# Mutating a nanobody against ER membrane protein complex subunit 2

The surface this nanobody covers is a patch of helices and adjoining loop on ER membrane protein complex subunit 2 from Perkinsus. Any effect on binding described here, like every structure, is a model's prediction and not an experimental finding.

Target sequence, possibly a single domain: MAPTDGHRRGTTAAVDSLLKAAEEAFSKCNWESAVFFSELAVALQPSDSKARESHCRALFACGEYLRVINEYKSLGGNGKANTQLMGDLVLRAQLLTLKEEMPNFTPTSSTEWLVKGLLARHKQDGKAASQAFLESWRLNPLNIEAQRAACHAVGGFYGATSAEAVELLRSSIASMSFDPSLEFLRKM

Starting nanobody: EVQLLESGGGLVQPGGSLRLSCAASGFTFDDGVSYWVRQAPGKGPEWVSTILELVDPTYYADSVKGRFTISRDNSKNTLYLQMNSLRAEDTAVYYCAKVDYISYTSPITYRGQGTLVTVSS

This is the structural model for those sequences.
């Protein structure tokens, strides 16, 4: 039975308010509140792709990798409300929950390098983490998460204001400058 | 009861091909991670290949990349490993495995009993 126009407009407004609250909580690193608000938004409109995406982002930030996978599966992983970002998060979650079953896999994508960096950071291997995050960022310069991870890892290992850290980050940005779609990075 | 049964091993000459099968009962190959591991005589286990179902990528150990292909047929609930250009160092017992994410906070890994592949002239 389809909802009435009044019900649909009220539900959409409620979902929008919840997603705004989820984003605000997420920006303050309040992952549990971000999960709470985004989960309510999904409950009100399970097919809303923005709500499901917000929920998966918040769950991933909380380390709830099995829930990320299960959220993706809940409406069939074949594309109703699932987004490309949700697929990326599921790939990360699956790789992060693998035990040492794939100890020497060779990353080929930005997402796979990001996961390598996260695993290296967990093992407190700052050099390996820095190298992996920089490669993740190089393969997808528009990925703000990879950029932030690389900057934090390099700064933490080499010293945030060290000449080595600055030169490593500067050279990475310069290696991106041959791609016309990346001209905006040269002006940052 | 969850069971995995490997088959398709045997004796083959170098340069030859084999296709290993892994039939599943008690679950399906449609919601997680499946992989092959091998163990050569006198050596420890070695990861060979992995397939992720939900988001499509496949992964291979460097020693088999370009020669082996992992695949799955969900209508037959069967995982496959196509092995081409076989070499003597591929001689091993091959095991299939499935990581199950359902019902638990920690993943559970199921493994079969293995099938022997011998590459010898």
């Amino acid at each position: 039975m389809a909802p009435t126009d009044g019900h649909r407009r009220g539900t959409t407004a409620a979902v929008d308010s919840l997603l705004k609250a989820a984003e605000e909580a997420f920006s303050k690193c309040n992952w549990e509140s971000a999960v709470f608000f985004s989960e309510l938004a999904v409950a009100l409109q399970p097919s809303d792709s923005k709500a499901r995406e917000s929920h998966c982002r918040a769950l991933f930030a909380c380390g709830e990798y099995l829930r990320v996978i299960n959220e993706y599966k809940s409406l069939g992983g074949n594309g109703k409300a699932n987004t490309q970002l949700m697929g990326d998060l599921v790939l990360r979650a699956q790789l992060l929950t693998l035990k040492e079953e794939m100890p020497n896999f060779t990353p080929t994508s930005s997402t796979e390098w990001l996961v390598k960096g996260l695993l290296a950071r967990h093992k407190q291997d700052g050099k390996a983490a820095s190298q992996a995050f920089l490669e993740s960022w190089r393969l997808n310069p528009l990925n703000i998460e990879a950029q932030r991870a690389a900057c934090h890892a390099v700064g933490g290992f080499y010293g945030a204001t060290s000449a080595e850290a600055v030169e490593l980050l500067r050279s990475s940005i310069a290696s991106m400058s041959f791609d016309p779609s990346l001209e905006f990075l040269r002006k940052m | 009861e969850v069971q995995l049964l490997e088959s398709g091993g045997g004796l083959v000459q170098p340069g030859g091909s084999l296709r290993l099968s892994c039939a599943a009962s008690g679950f399906t190959f449609d919601d997680g991670v499946s992989y092959w591991v091998r163990q050569a005589p006198g050596k420890g286990p070695e990861w060979v290949s992995t397939i992720l179902e939900l988001v499509d990528p496949t992964y291979y150990a460097d020693s088999v990349k370009g020669r082996f292909t992992i695949s799955r047929d969900n209508s037959k609930n069967t995982l496959y490993l196509q092995m081409n250009s076989l070499r003597a160092e591929d001689t091993a017992v091959y095991y299939c495995a499935k990581v199950d994410y359902i019902s638990y906070t920690s993943p559970i890994t199921y493994r079969g009993q293995g099938t022997l592949v011998t590459v010898s002239s």

Numbering runs sequentially along each chain and follows no antibody scheme. All mutations lie in the binder's recognition loops, CDR1 to CDR3. Each mutant is made from the reference, the best design so far, and replaces it only by coming out ahead. The first reference is the starting nanobody, which has no reliable placement on the target.

## Leu52 to Ile

Binder Leu52, in CDR2, has no contacts that can be trusted. What happens when isoleucine moves its branch closer to the backbone?

Result: The mutant comes out behind in the prediction. Its placement is also uncertain, so contacts offer no explanation.

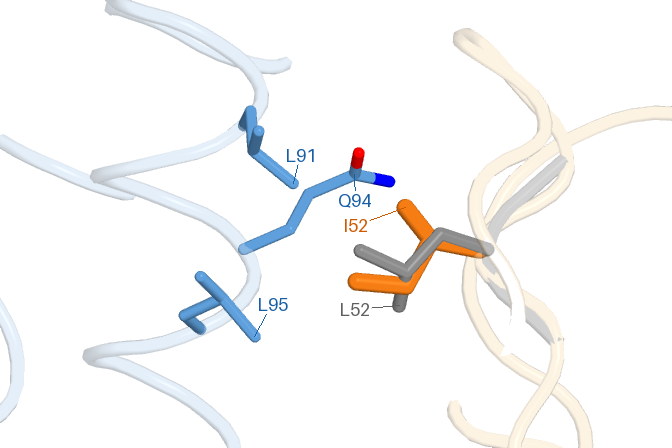
Leu52 to Ile, with the old side chain gray, the new one orange, and target Leu91, Gln94 and Leu95 blue. Here and below, any dashes link polar atoms that lie close in one sampled model; a bond that most other predictions lack is treated as absent in the text.

## Leu52 to His

How does a polar histidine ring fare in place of the same leucine?

Result: This mutation is predicted to be damaging. The binder still lacks a dependable pose, leaving the cause unknown, and Leu52 stays.

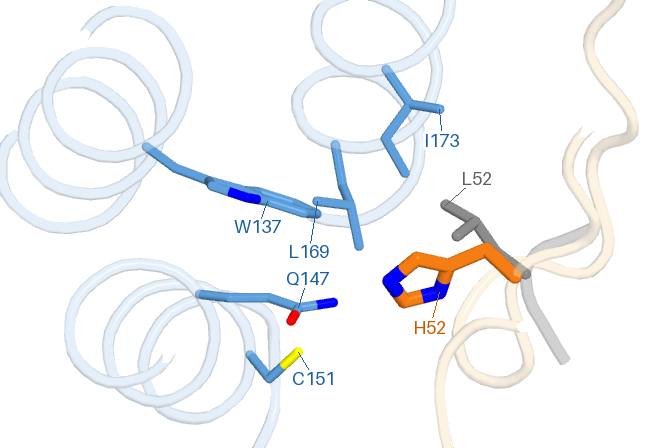
Leu52 to His, with the old binder laid onto the new pose near target Trp137, Gln147 and Cys151.

## Tyr59 to Arg

Binder Tyr59, also in CDR2, has no assignable partners in the reference. What follows from trading its ring for a flexible, positive side chain?

Result: Arginine falls behind in the prediction. Neither design settles convincingly on the target, so no particular contact can be blamed.

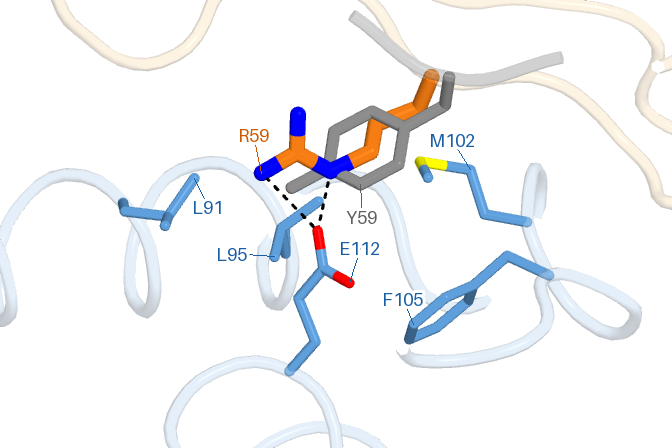
Tyr59 to Arg, near target Leu95, Met102, Phe105 and Glu112.

## Tyr59 to Val

What if that tyrosine becomes a small, nonpolar valine?

Result: Valine is predicted to be damaging too. The pose remains unresolved, though two such different failures suggest that tyrosine itself is useful here.

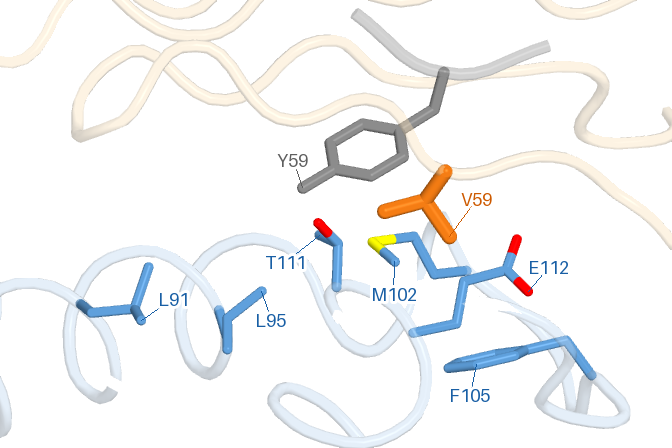
Tyr59 to Val, near target Leu95, Met102, Phe105 and Glu112.

## Leu54 to Met

Binder Leu54 is another CDR2 residue without established contacts. How does longer, unbranched methionine compare?

Result: The mutant comes out ahead in the prediction and becomes the reference. The binder now takes a credible pose, with Met54 against target Tyr72 and Lys73. A flexible, nonpolar chain plausibly fits along the aromatic ring and the lysine's hydrocarbon stem.

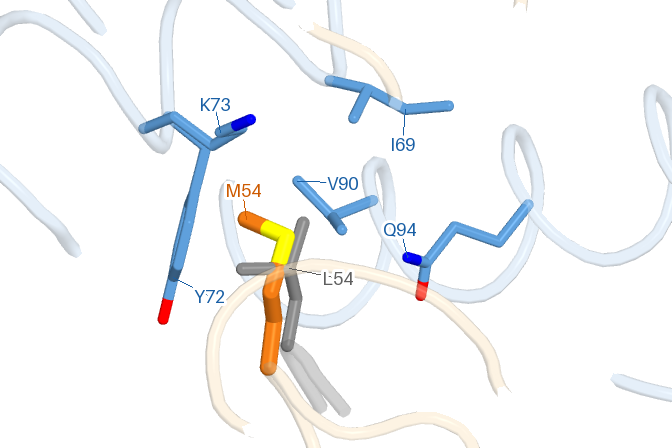
Leu54 to Met, with target Ile69, Tyr72, Lys73, Val90 and Gln94.

## Tyr59 to Met

In the new reference, binder Tyr59 rests against target Leu95, Met102 and Glu112 and hydrogen-bonds to that glutamate. What does methionine do here?

Result: It is predicted to be severely damaging, and the pose becomes unreliable. Tyrosine probably serves this mixed surface twice, with a ring for packing and a hydroxyl for the carboxylate. Methionine, valine and arginine all lack that combination.

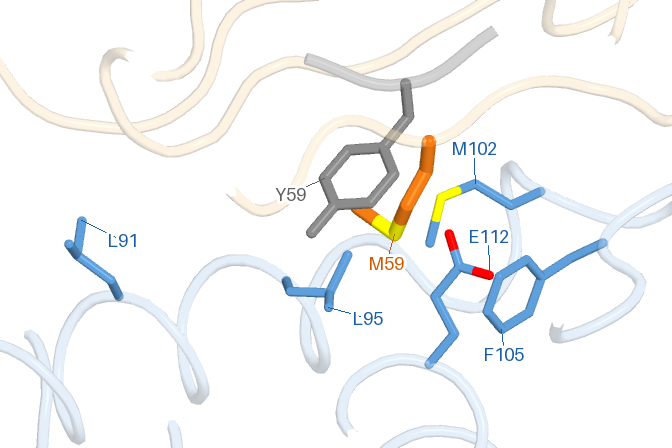
Tyr59 to Met, beside target Leu95, Met102, Phe105 and Glu112.

## Thr50 to Trp

Binder Thr50, in CDR2, touches target Met102. What is the effect of a much larger tryptophan?

Result: The prediction puts this mutant far behind, with no trustworthy placement. The indole may be too bulky for a spot where the binder already meets the target loop.

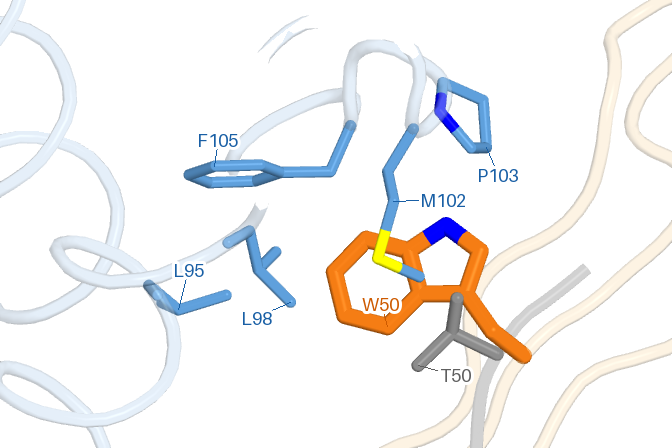
Thr50 to Trp, with target Leu98, Met102, Pro103 and Phe105.

## Phe29 to Leu

Binder Phe29, in CDR1, makes no consistent contact with the target. Does changing it to leucine matter?

Result: The mutation is predicted to be highly damaging, and the binder loses its defined pose. Interface contacts do not explain this. Phenylalanine here often tucks into the nanobody's own core, so it may support the loop's shape.

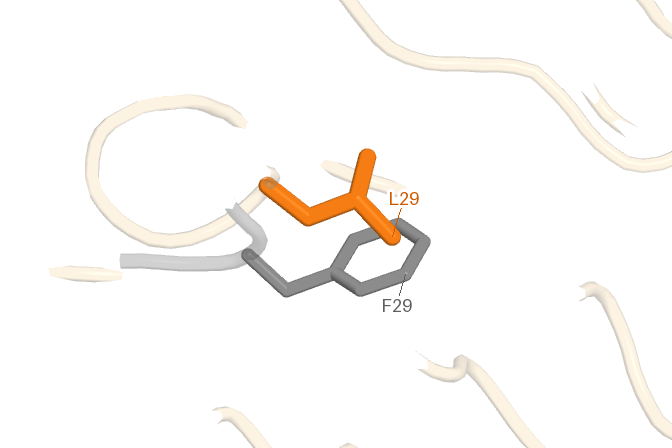
Phe29 to Leu, with the mutant laid onto the earlier design's pose and no target residue close enough to draw.

## Tyr104 to Asp

Binder Tyr104, in CDR3, lies against target Arg67 and Asn70. What happens when a short, acidic aspartate replaces it?

Result: This mutant comes out far ahead in the prediction, and the reference now carries both Met54 and Asp104. The aspartate has no persistent target partner, so direct contacts do not account for the gain. Its charge may suit the neighborhood of target Arg67, or removing the ring may let CDR3 settle better.

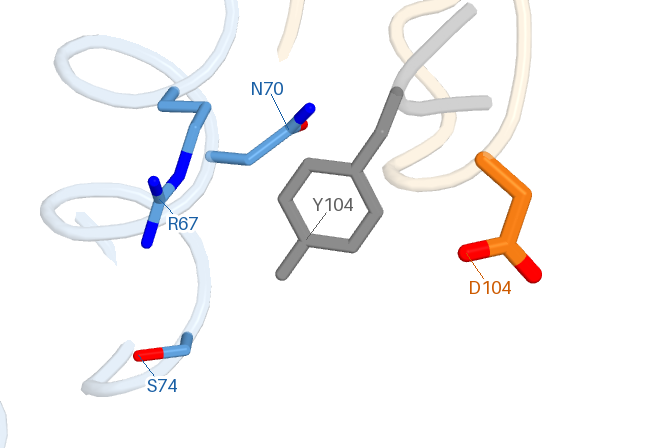
Tyr104 to Asp, near target Arg67, Asn70 and Ser74.

## Tyr101 to Ser

Binder Tyr101, in CDR3, packs against target Leu66 and Ile69, while its backbone hydrogen-bonds to target Lys73. How does serine, a hydroxyl without the ring, perform?

Result: Serine is predicted to be very damaging, and no convincing pose remains. It is probably too short and polar to cover the two hydrophobic side chains.

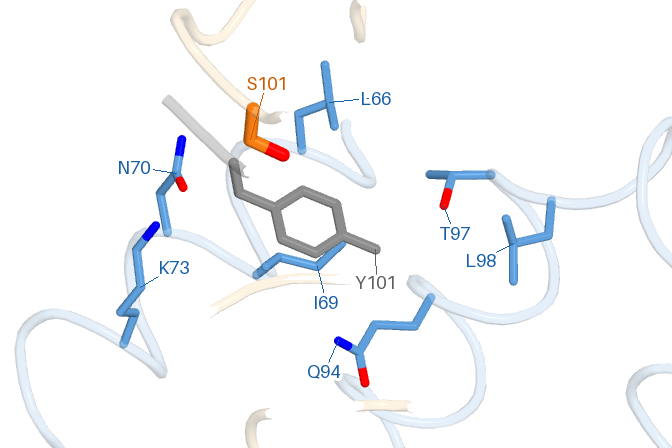
Tyr101 to Ser, with target Leu66, Ile69, Lys73 and Thr97.

## Met54 to Leu

Binder Met54 contacts target Tyr72 and Lys73. With Asp104 in place, what does restoring the original leucine do?

Result: The reversal comes out behind in the prediction. Leu54 touches target Lys73 and Val90 but misses Tyr72. Elsewhere, binder Leu52 loses its contact with target Gln94, and binder Tyr101 gains a hydrogen bond to target Thr97. Methionine's reach and flexibility seem to seat CDR2 better.

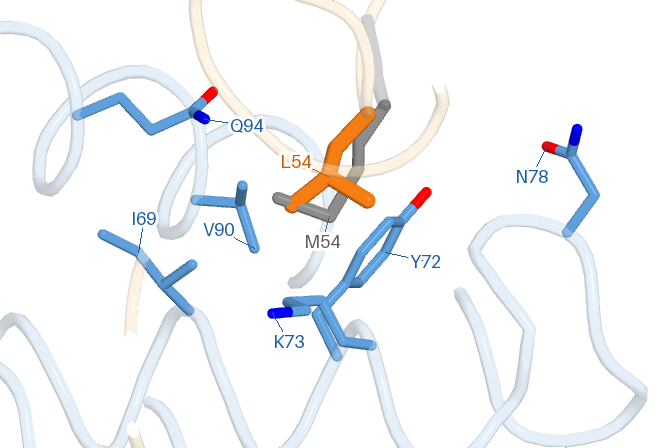
Met54 to Leu, with target Tyr72, Lys73, Val90 and Gln94.

## Tyr35 to Arg

Binder Tyr35, in CDR1, leans on target Glu101. How does a positive arginine fare beside this acid?

Result: The exchange is predicted to be damaging, although Arg35 keeps the contact and adds a salt bridge to target Glu101. The charge pair may not repay the cost of stripping water from arginine and immobilizing its long chain.

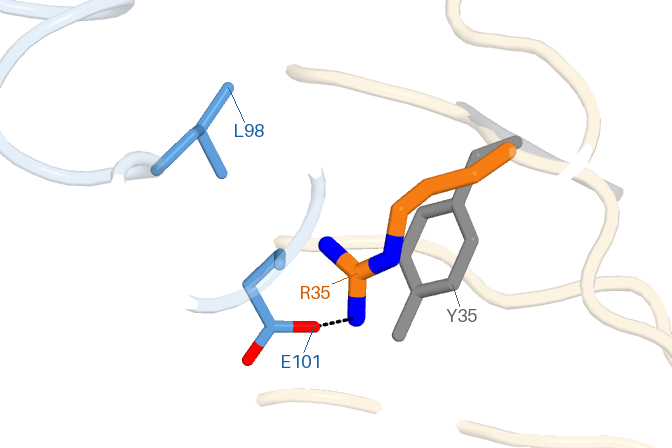
Tyr35 to Arg, beside target Leu98 and Glu101.

## Tyr101 to Thr

Binder Tyr101 covers target Leu66 and Ile69. What about threonine, which has one more methyl group than serine?

Result: Threonine lands far behind in the prediction, and the binder's position becomes uncertain. Both small alcohols fare badly, suggesting that a hydroxyl cannot substitute for the ring's reach and packing surface.

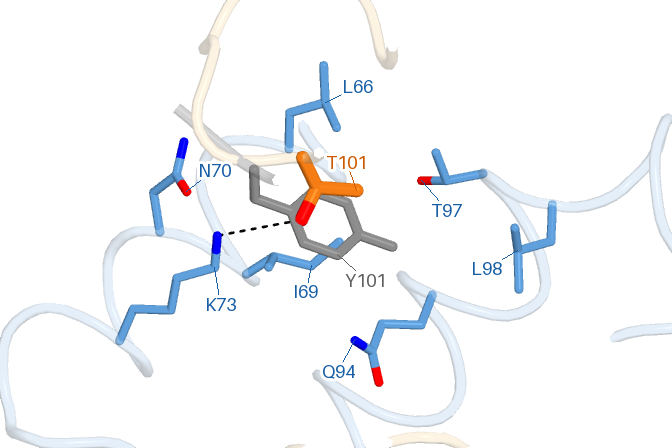
Tyr101 to Thr, with target Leu66, Ile69, Lys73 and Thr97.

## Ile102 to Thr

Binder Ile102, in CDR3, only grazes target Asn70. What changes with a smaller, more polar threonine?

Result: The mutation is predicted to be damaging. Thr102 brushes the same asparagine, and binder Tyr101 gains a hydrogen bond to target Thr97, so the contacts leave the setback unexplained.

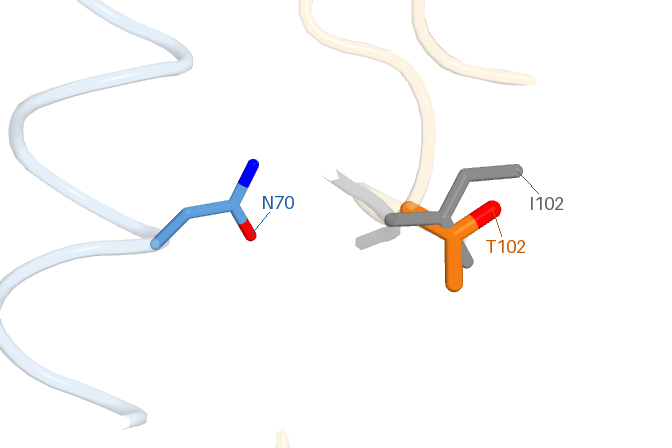
Ile102 to Thr, next to target Asn70.

## Tyr35 to Phe

Binder Tyr35 sits against target Glu101. What does removing just its hydroxyl do?

Result: Phenylalanine comes out far behind in the prediction, though it still touches the glutamate. No lost contact explains this, but a wholly nonpolar ring may be a poor neighbor for a carboxylate. That would fit the milder penalty for arginine, which is polar but lacks the ring.

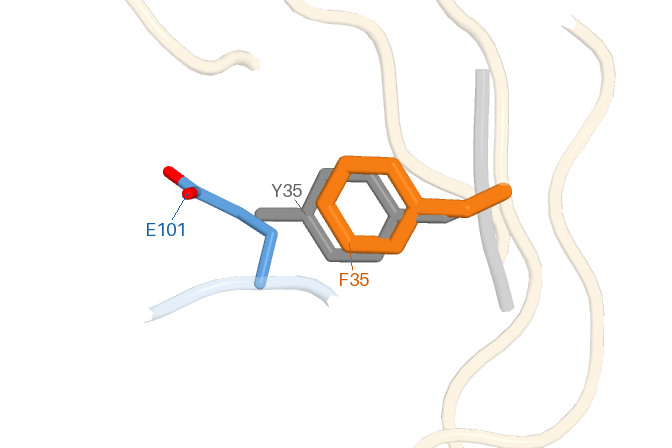
Tyr35 to Phe, next to target Glu101.

## Met54 to Tyr

Binder Met54 lies along target Tyr72 and Lys73. How does an aromatic ring fare there?

Result: Tyrosine is predicted to be strongly damaging. Tyr54 keeps both partners and adds target Gly77, but packing is lost between binder Asp31 and target Lys73, and between binder Val55 and target Val90. Binder Tyr101 shifts its backbone hydrogen bond from target Lys73 to Asn70 and gains a hydrogen bond to target Thr97. The rigid ring probably displaces neighboring contacts that methionine accommodates.

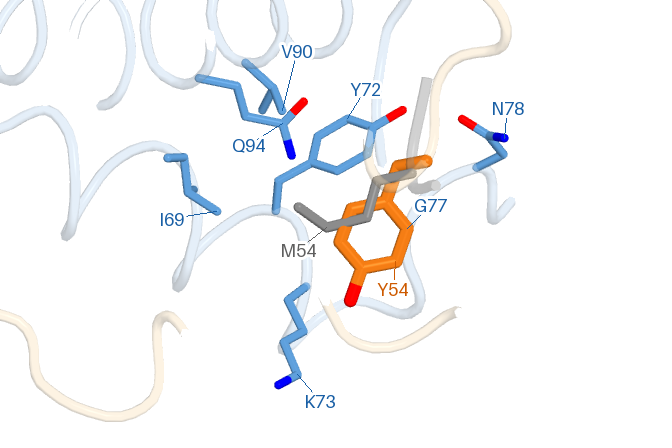
Met54 to Tyr, with target Tyr72, Lys73, Gly77 and Val90.

## The final design: Leu54 to Met and Tyr104 to Asp

The best design carries these two mutations and comes out far ahead of the start in the prediction. Confidence in its modelled interface is moderate.

Final sequence: EVQLLESGGGLVQPGGSLRLSCAASGFTFDDGVSYWVRQAPGKGPEWVSTILEMVDPTYYADSVKGRFTISRDNSKNTLYLQMNSLRAEDTAVYYCAKVDYISDTSPITYRGQGTLVTVSS

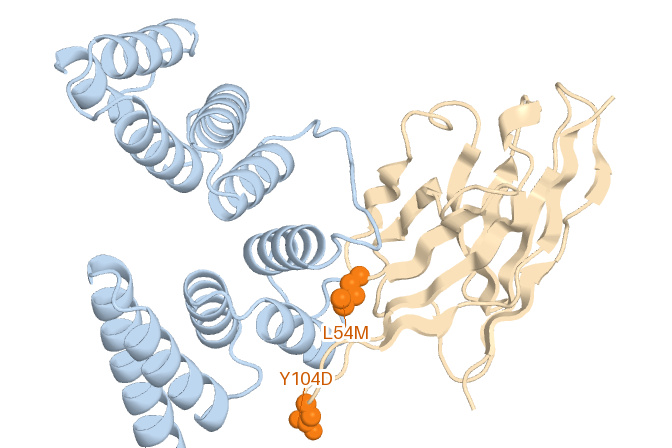
The whole final complex, with the target pale blue, the binder pale orange, and the changed side chains, Met54 and Asp104, as orange spheres.

## What this target wants from a binder

The predictions favor three binder tyrosines: Tyr101 over target Leu66 and Ile69, Tyr35 beside target Glu101, and Tyr59 among target Leu95, Met102 and Phe105, with a hydrogen bond to target Glu112. At binder position 54, they prefer flexible methionine to leucine or tyrosine against target Tyr72 and Lys73. At 104, they prefer aspartate to tyrosine, despite its lack of a steady partner.

In the final model, binder Asp31 and Asp100 also form salt bridges with target Lys73, and binder Val55 covers target Gly87, Val90 and Leu91. Binder Trp47 and Thr50 hydrogen-bond to the backbone of target Glu101. Of these supporting positions, only Thr50 is tested.

The predictions favor keeping binder Phe29, Leu52 and Ile102, and avoiding tryptophan's bulk at 50, small polar residues at 101 and loss of the hydroxyl at 35. They also argue against judging a mutation by one added salt bridge or hydrogen bond, since several mutants gain one and still come out behind.